# Designing a minibinder against a pyridoxamine 5'-phosphate oxidase domain protein

The starting design is an 87-residue minibinder that rests a strand, a helix and its tail against the target, a pyridoxamine 5'-phosphate oxidase N-terminal domain-containing protein. All structures here are computer models, so every effect on binding is a prediction, not a measurement.

The target: MTLPDGLLALLRAPSTCYLATVMSDGSPQLTQVWVDTDGEHVVINSVSTHLKVRNVRRDPRVALTVSDPAHPSGFMQVRGRVIDITEAGGAEHIDELSHKYTGRPYPWYGGRDQVRVILTIEAEKISGTGI

The starting binder: GIIMELYRRVKREAKEMLKRREGAVTIIVPKSRLKFLKTREEKKRFLRRLKRLVNKFAEKHDLDANVFFDENGDLIIMVFVAGYFPD

Folding the sequences together gives this model.
Amino acid sequence: MTLPDGLLALLRAPSTCYLATVMSDGSPQLTQVWVDTDGEHVVINSVSTHLKVRNVRRDPRVALTVSDPAHPSGFMQVRGRVIDITEAGGAEHIDELSHKYTGRPYPWYGGRDQVRVILTIEAEKISGTGI
Amino acid sequence: GIIMELYRRVKREAKEMLKRREGAVTIIVPKSRLKFLKTREEKKRFLRRLKRLVNKFAEKHDLDANVFFDENGDLIIMVFVAGYFPD
């Protein structure tokens, strides 16, 4: 679905984002993530062995919020699904995210051989305030 | 063997981390304890086996883990609250 300009602006900025994924028992798991967009999808980066990635491989349904911490009443909510998980470009993408959020390259907390993946999320329902 | 010994230590230290409301715990295994791993293939297989156990435990407790050999050849096992390190 087409992403509204308000959501695109939040995704391109260093916004606060919480991502919900579905655990093996069906319960939600919520984690803070860095976020961006390719103009058509919500895009995140994670580690191939981490829980949120294992969750979405099993059940692609996700929900997320995106907000500007300086204007918290102007947040957006997305329900959707992960439609692609790729290692290609993962290392470069986490560095891009790190630069956006911190102004510095990613410090590789899990070592340089850690496998980063890009999760591409197709939005199915978008809502929020101030859109 | 050493994998099960390390796994038991990981479980113990991660549970203590959770009780103390700490964000992460790091276990460093000196390369001197791992000299039986002689090839890159043996190291990869060892990591794969250890990761499988550690990640299963971590999932049960809403934790993530990083398991890798550092530049010195030491084995690093980190267990942490999901999101403790930025993604």

The binder's second strand, from Asp64 to Phe68, runs past the target's His50, Gly110 and Gly111. Glu59, on the second helix, pairs with the target's Arg54 and Arg58, while the tail, Phe85 to Asp87, reaches the target's Trp34, Tyr109 and Arg116. Mutations are always in the binder, and each mutant is compared with the baseline, the best design up to that point.

1. What comes of changing glutamate 59 to arginine and alanine 82 to valine? Besides its salt bridges, Glu59 packs on the target's Leu51; Ala82, in a loop, grazes the target's Gln29 and Thr31. Computed binding goes down sharply. The model finds no reliable placement for the binder. A positive charge facing the target's arginines is a plausible cause, though the branched valine may contribute.

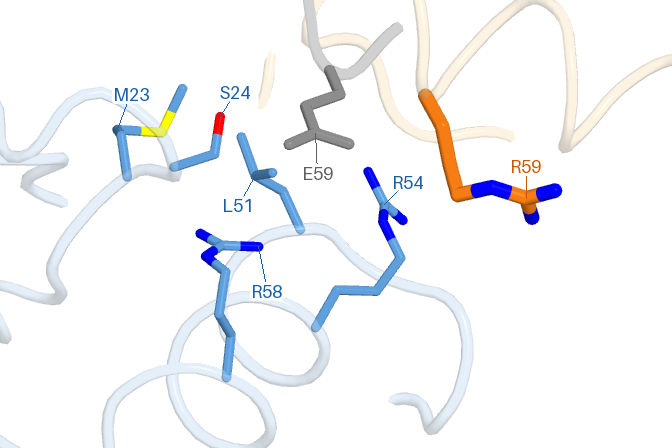
Glutamate 59 to arginine, with the old side chain gray, the new one orange, and target residues including Leu51, Arg54 and Arg58 blue. Dashes in these pictures mark polar contacts in a single prediction; only those that persist from model to model count as bonds in the text.

2. How about glutamate 59 to aspartate with proline 86 to leucine? Glu59 bridges the target's arginines, and Pro86 lies against its Trp34 and Tyr109, with a backbone hydrogen bond to Tyr106. Predicted binding is reduced. The shorter Asp59 reaches only Arg54. Leu86 trades Tyr109 and Tyr106 for the target's Gln32, and Asp87 loses its Arg116 salt bridge, so both sites may pay a price.

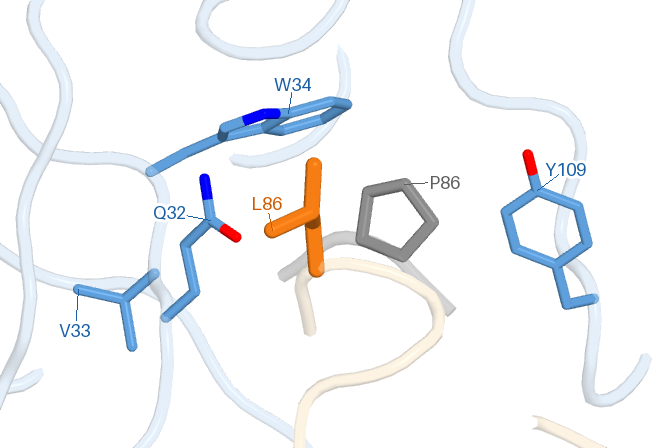
Proline 86 to leucine, near the target's Gln32, Trp34 and Tyr109.

3. What do leucine 63 to serine and phenylalanine 68 to histidine do? Leu63, in a loop, brushes the target's Leu51, and Phe68 covers its Gly110 and Gly111. The pair is predicted to impair binding. His68 keeps that packing and hydrogen-bonds to the target's Tyr109 backbone, but the binder's Glu59 and Phe80 lose packing contacts. Removing leucine's bulk may loosen the binder locally.

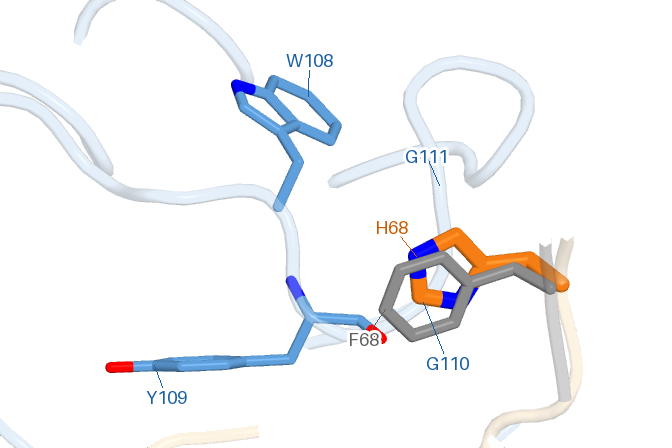
Phenylalanine 68 to histidine by the target's Tyr109, Gly110 and Gly111, with the old binder overlaid on the new pose.

4. What about alanine 82 to isoleucine and phenylalanine 85 to leucine? Ala82 only skims the target, whereas Phe85 packs on its Tyr109. This mutant is far less likely to bind, by the model. It has no dependable pose. Losing the aromatic ring could matter, and so could branching at 82, a feature shared with mutant 1.

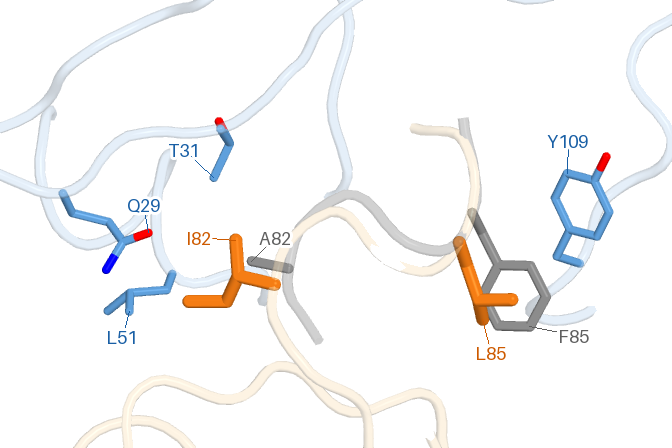
Alanine 82 to isoleucine and phenylalanine 85 to leucine, with the target's Gln29, Thr31 and Tyr109.

5. What if glutamate 59 to aspartate comes with aspartate 64 to threonine? Glu59 holds the target's arginines; Asp64 packs on its His50 and hydrogen-bonds to its Leu51 backbone. The combination is predicted to be very harmful. No convincing complex forms. Since mutant 2 keeps a pose with Asp59, suspicion falls on losing the carboxylate at 64.

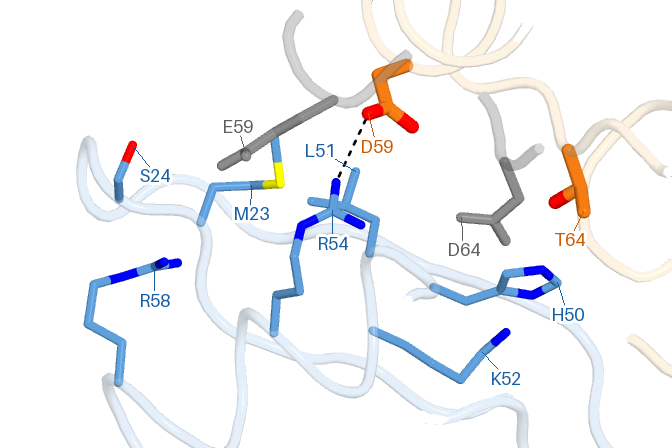
Glutamate 59 to aspartate and aspartate 64 to threonine, near the target's His50, Leu51, Arg54 and Arg58.

6. How does the binder take asparagine 66 to phenylalanine and phenylalanine 80 to histidine? Asn66 hydrogen-bonds to the target's His50 and Gln114 and touches Gly110; Phe80, on the third strand, also packs on His50. Computed binding goes up. Phe66 nestles among the target's Val47, His50, Tyr109, Gly110 and Gln114, while His80 hardly meets His50. Broad ring packing probably outweighs the lost hydrogen bonds, though neither mutation is tested alone. Both enter the baseline.

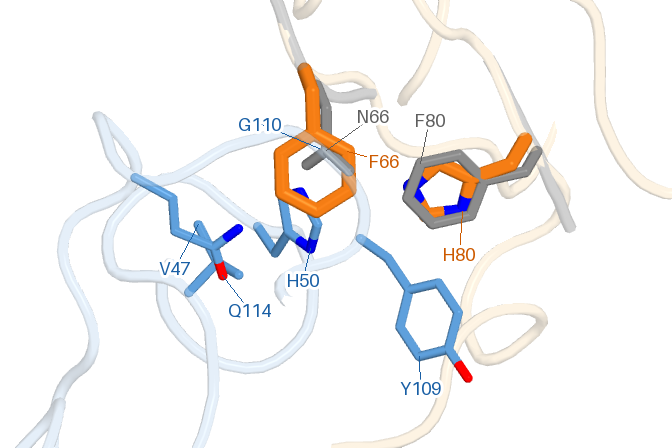
Asparagine 66 to phenylalanine and phenylalanine 80 to histidine, with the target's Val47, His50, Tyr109 and Gln114.

7. What happens when phenylalanine 68 to histidine joins alanine 82 to proline? Phe68 lies over the target's glycine pair, and Ala82 makes only glancing contact. Predicted binding is improved. His68 still covers the glycines, and Pro82 packs on the target's Leu51. The binder's Asp62 gains the target's Met23, and its Leu63 backbone bonds to Arg54, although Glu59 loses its salt bridge there. Proline may stiffen the loop usefully, but the credit cannot be divided. Both mutations are carried forward.

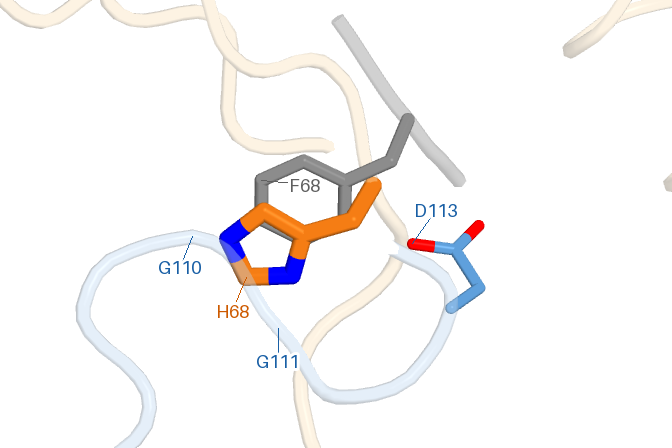
Phenylalanine 68 to histidine, beside the target's Gly110, Gly111 and Asp113.

8. What follows from returning histidine 80 to phenylalanine and changing aspartate 87 to proline? His80 grazes the target's His50, and Asp87 forms a salt bridge with its Arg116. The model rates this mutant less likely to bind. Phe80 regains His50, and Pro87 packs on the target's Val33 and Trp34. That apparently cannot make up for the Arg116 salt bridge, or for another lost between the binder's Asp64 and the target's Arg54.

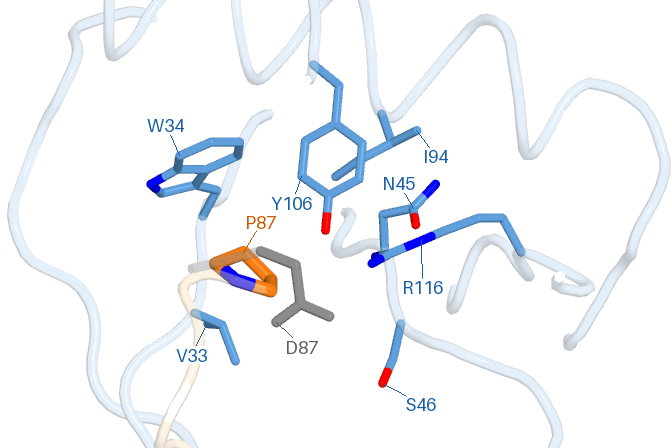
Aspartate 87 to proline, with the target's Val33, Trp34, Tyr106 and Arg116.

9. How do lysine 51 to glutamate and phenylalanine 85 to arginine fare? The binder's Lys51, on the second helix, pairs with the target's Asp113, and Phe85 rests on its Tyr109. Predicted binding is greatly reduced. Glu51 makes no stable contact and may be repelled by Asp113. Arg85 still meets Tyr109, but perhaps replaces a ring poorly.

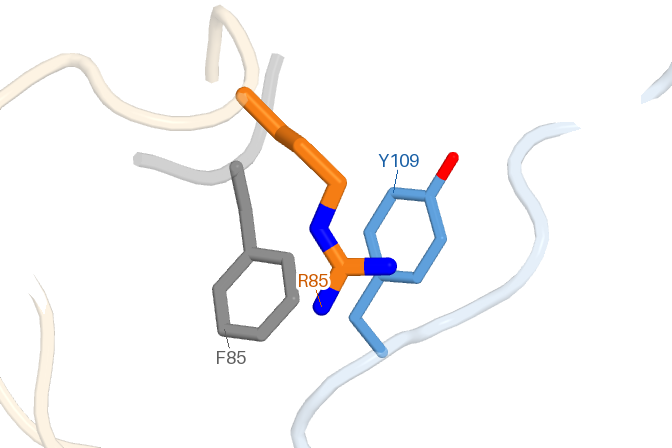
Phenylalanine 85 to arginine, next to the target's Tyr109.

10. What is the effect of aspartate 74 to asparagine with aspartate 87 to proline? Asp74, on the third strand, has no lasting target contact; Asp87 pairs with the target's Arg116. Computed binding goes down. Asn74 also stays clear of the target, and Pro87 bonds to Arg116 only through its backbone. The missing side-chain charge at 87 is the simplest explanation.

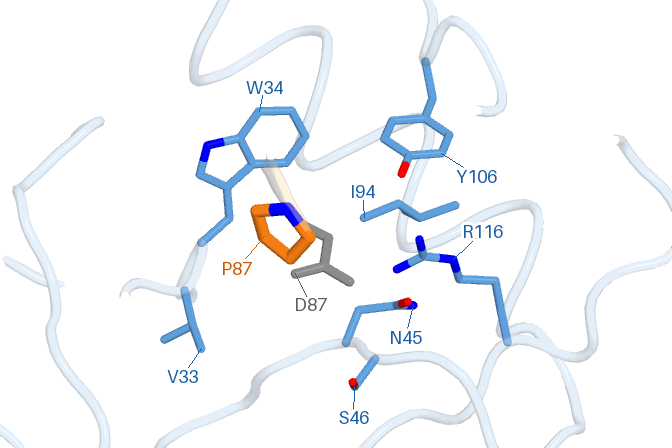
Aspartate 87 to proline, among the target's Val33, Trp34 and Arg116.

11. And lysine 51 to arginine alongside aspartate 87 to proline? The old residues form salt bridges with the target's Asp113 and Arg116, respectively. Together the mutations are predicted to be harmful. Arg51 preserves its salt bridge, while Pro87 lets go of Arg116 entirely, so the tail again looks responsible.

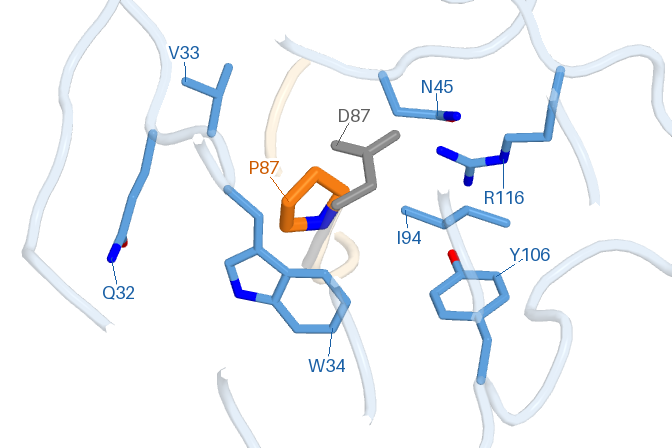
Aspartate 87 to proline, near the target's Trp34, Tyr106 and Arg116.

12. Where does lysine 15 to glycine lead when paired with aspartate 87 to proline? Lys15, in the first helix, makes no steady target contact, and Asp87 holds the target's Arg116. Computed binding goes down steeply. Gly15 contacts nothing steadily either, and the binder's Phe66 slips off the target's Tyr109. The drop exceeds that of the other Pro87 mutants, perhaps because flexible glycine destabilizes the helix.

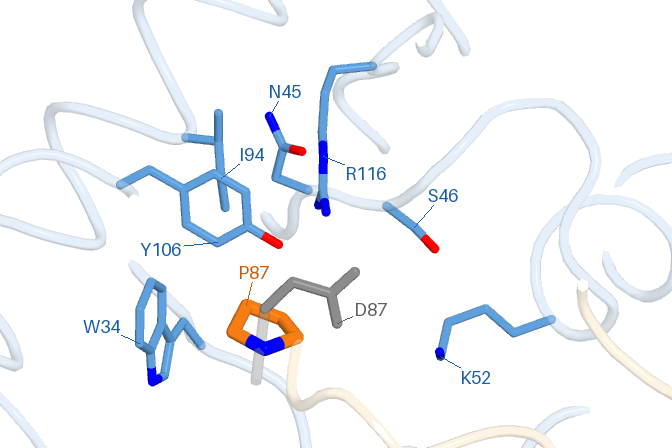
Aspartate 87 to proline, with the target's Trp34, Lys52, Tyr106 and Arg116.

13. What do lysine 51 to tyrosine and asparagine 55 to phenylalanine bring to the second helix? Lys51 pairs with the target's Asp113, and Asn55 brushes its Thr49. Predicted binding is essentially unchanged. Tyr51 hydrogen-bonds to Thr49, and Phe55 packs on Thr49 and the target's Arg54. These gains seem to offset the lost salt bridge and the backbone bonds lost at the binder's Leu63 and Ala65. The baseline stays.

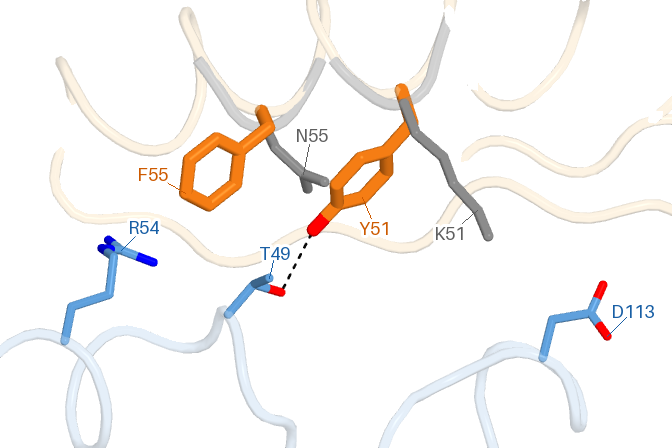
Asparagine 55 to phenylalanine and lysine 51 to tyrosine, with the target's Thr49, Arg54 and Asp113.

14. How does the interface respond to leucine 63 to arginine and aspartate 87 to glycine? Leu63's backbone bonds to the target's Arg54, and Asp87 pairs with its Arg116. The changes are predicted to impair binding. Arg63 hardly touches Arg54, possibly because like charges repel, and Gly87 offers Arg116 only a backbone hydrogen bond.

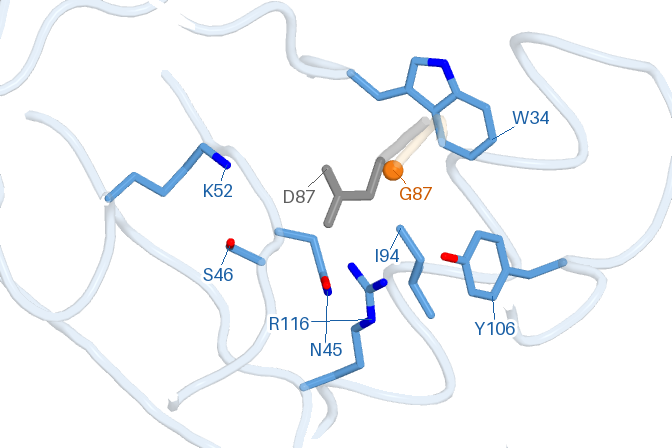
Aspartate 87 to glycine, near the target's Trp34, Ser46 and Arg116.

15. What about aspartate 64 to histidine with phenylalanine 66 to threonine? Asp64 engages the target's His50, Leu51 and Arg54, and Phe66 fills the patch between its His50 and Tyr109. By the model, the mutant is much less likely to bind. Its placement becomes uncertain, probably because the strand gives up both its charge and its broadest packing surface.

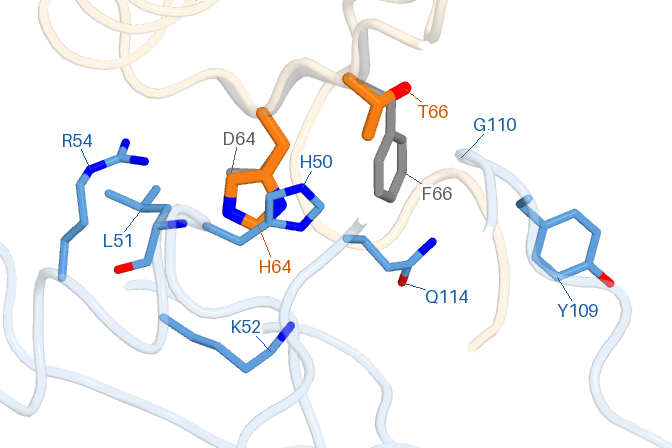
Phenylalanine 66 to threonine and aspartate 64 to histidine by the target's His50, Arg54 and Tyr109, with the mutant overlaid on the earlier pose.

16. What do leucine 63 to valine and histidine 68 to alanine change? Leu63 bonds through its backbone to the target's Arg54, and His68 covers its Gly110 and Gly111. Predicted binding is reduced. Val63 keeps the bond, but Ala68 barely reaches the target. Glycines leave backbone exposed, and a flat ring likely covers it better than a methyl group.

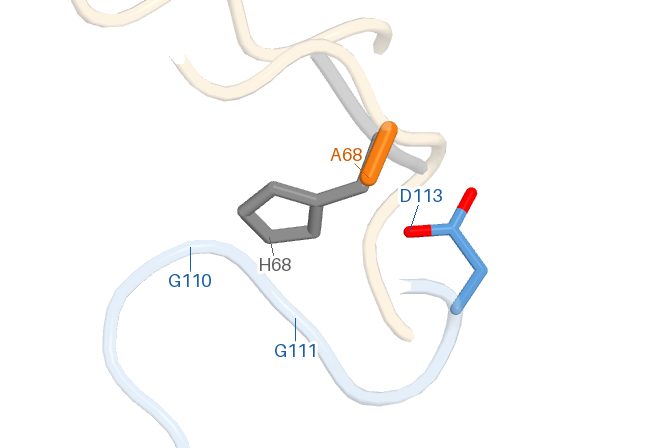
Histidine 68 to alanine, beside the target's Gly110, Gly111 and Asp113.

17. How do alanine 58 to glutamine and proline 86 to lysine play out? Ala58, on the second helix, skims the target's Arg54; Pro86 touches its Trp34, Tyr106 and Tyr109. Computed binding goes down. Gln58 gains the target's Thr49 and Leu51, but Lys86 shifts toward Gln32, leaving both tyrosines as Leu86 does in mutant 2. Proline's rigid ring may be what seats the tail.

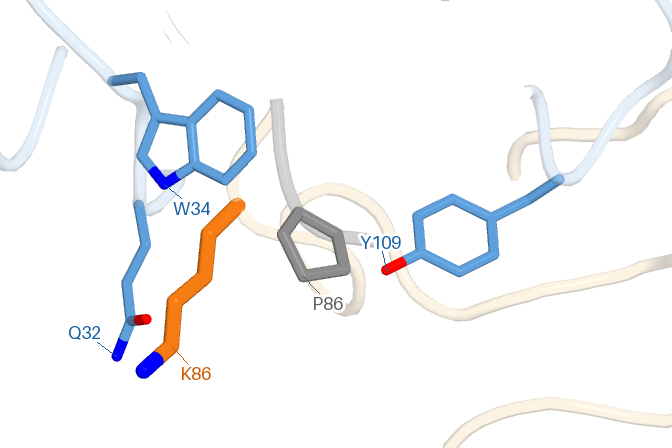
Proline 86 to lysine, with the target's Gln32, Trp34 and Tyr109.

18. What results from phenylalanine 85 to proline and aspartate 87 to tryptophan? The old residues hold the target's Tyr109 and Arg116, respectively. The pair is predicted to impair binding severely. Pro85 has no stable contact, and the binder's Phe66 also loses Tyr109. Trp87 packs on the target's Gln32 and Trp34, but bulk seems a poor trade for the ring and the charge.

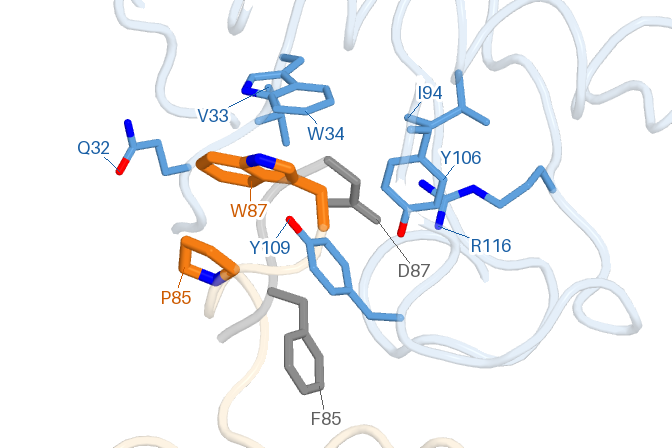
Aspartate 87 to tryptophan and phenylalanine 85 to proline, near the target's Trp34, Tyr109 and Arg116.

19. What if valine 81 to isoleucine accompanies aspartate 87 to glycine? Val81, in a loop, has no steady target contact, while Asp87 pairs with the target's Arg116. The model finds this mutant less likely to bind. Ile81 adds no contact, Gly87 keeps just a backbone bond, and the binder's Leu63 and Asp64 lose their bonds to the target's Arg54. Removing the aspartate is again the likelier cause.

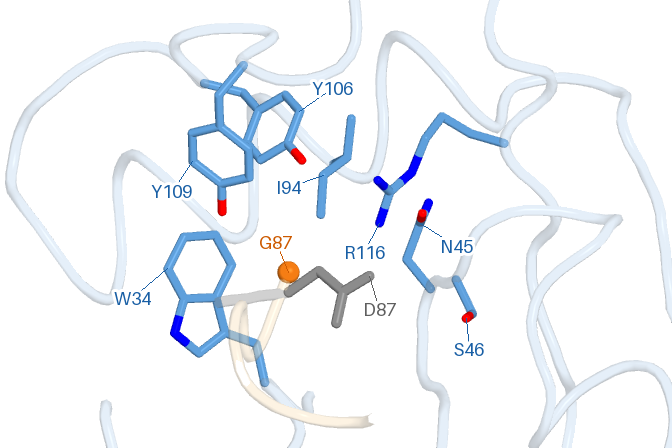
Aspartate 87 to glycine, with the target's Trp34, Tyr106 and Arg116.

The best design overall is mutant 7, carrying Phe66, His68, His80 and Pro82. Its modeled interface is confident, and its predicted binding is greatly improved over the start.

Its sequence: GIIMELYRRVKREAKEMLKRREGAVTIIVPKSRLKFLKTREEKKRFLRRLKRLVNKFAEKHDLDAFVHFDENGDLIIMVHVPGYFPD

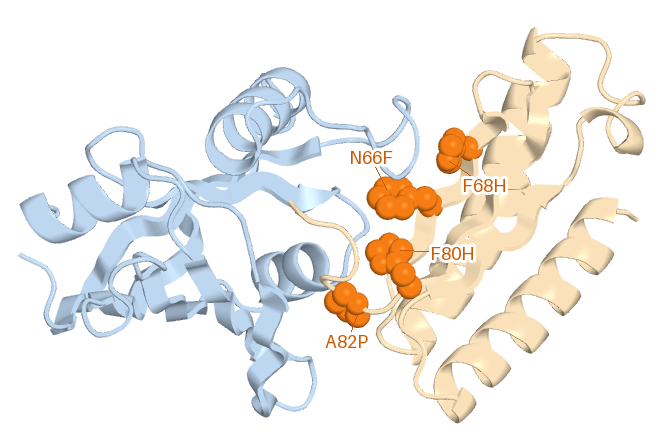
The final complex, with the target pale blue, the binder pale orange, and side chains that differ from the start as orange spheres.

Because the mutations come in pairs, single-position preferences are inferences. Along the binder's second strand, the predictions favor aspartate at 64 for the target's His50, Leu51 and Arg54, phenylalanine at 66 between its His50 and Tyr109, and a flat ring at 68 over its glycines. In the tail, they favor phenylalanine at 85 and proline at 86 against the target's Tyr109 and Trp34, then aspartate at 87 facing Arg116. Proline suits the binder's loop at 82, and lysine at 51 complements the target's Asp113, although tyrosine is tolerated there alongside Phe55.

The predictions argue against placing like charges opposite the target's Arg54, Arg58 or Asp113, putting valine or isoleucine at binder position 82, or introducing glycine into the first helix. Most consistently, they disfavor giving up the aspartate at 87, even for extra packing.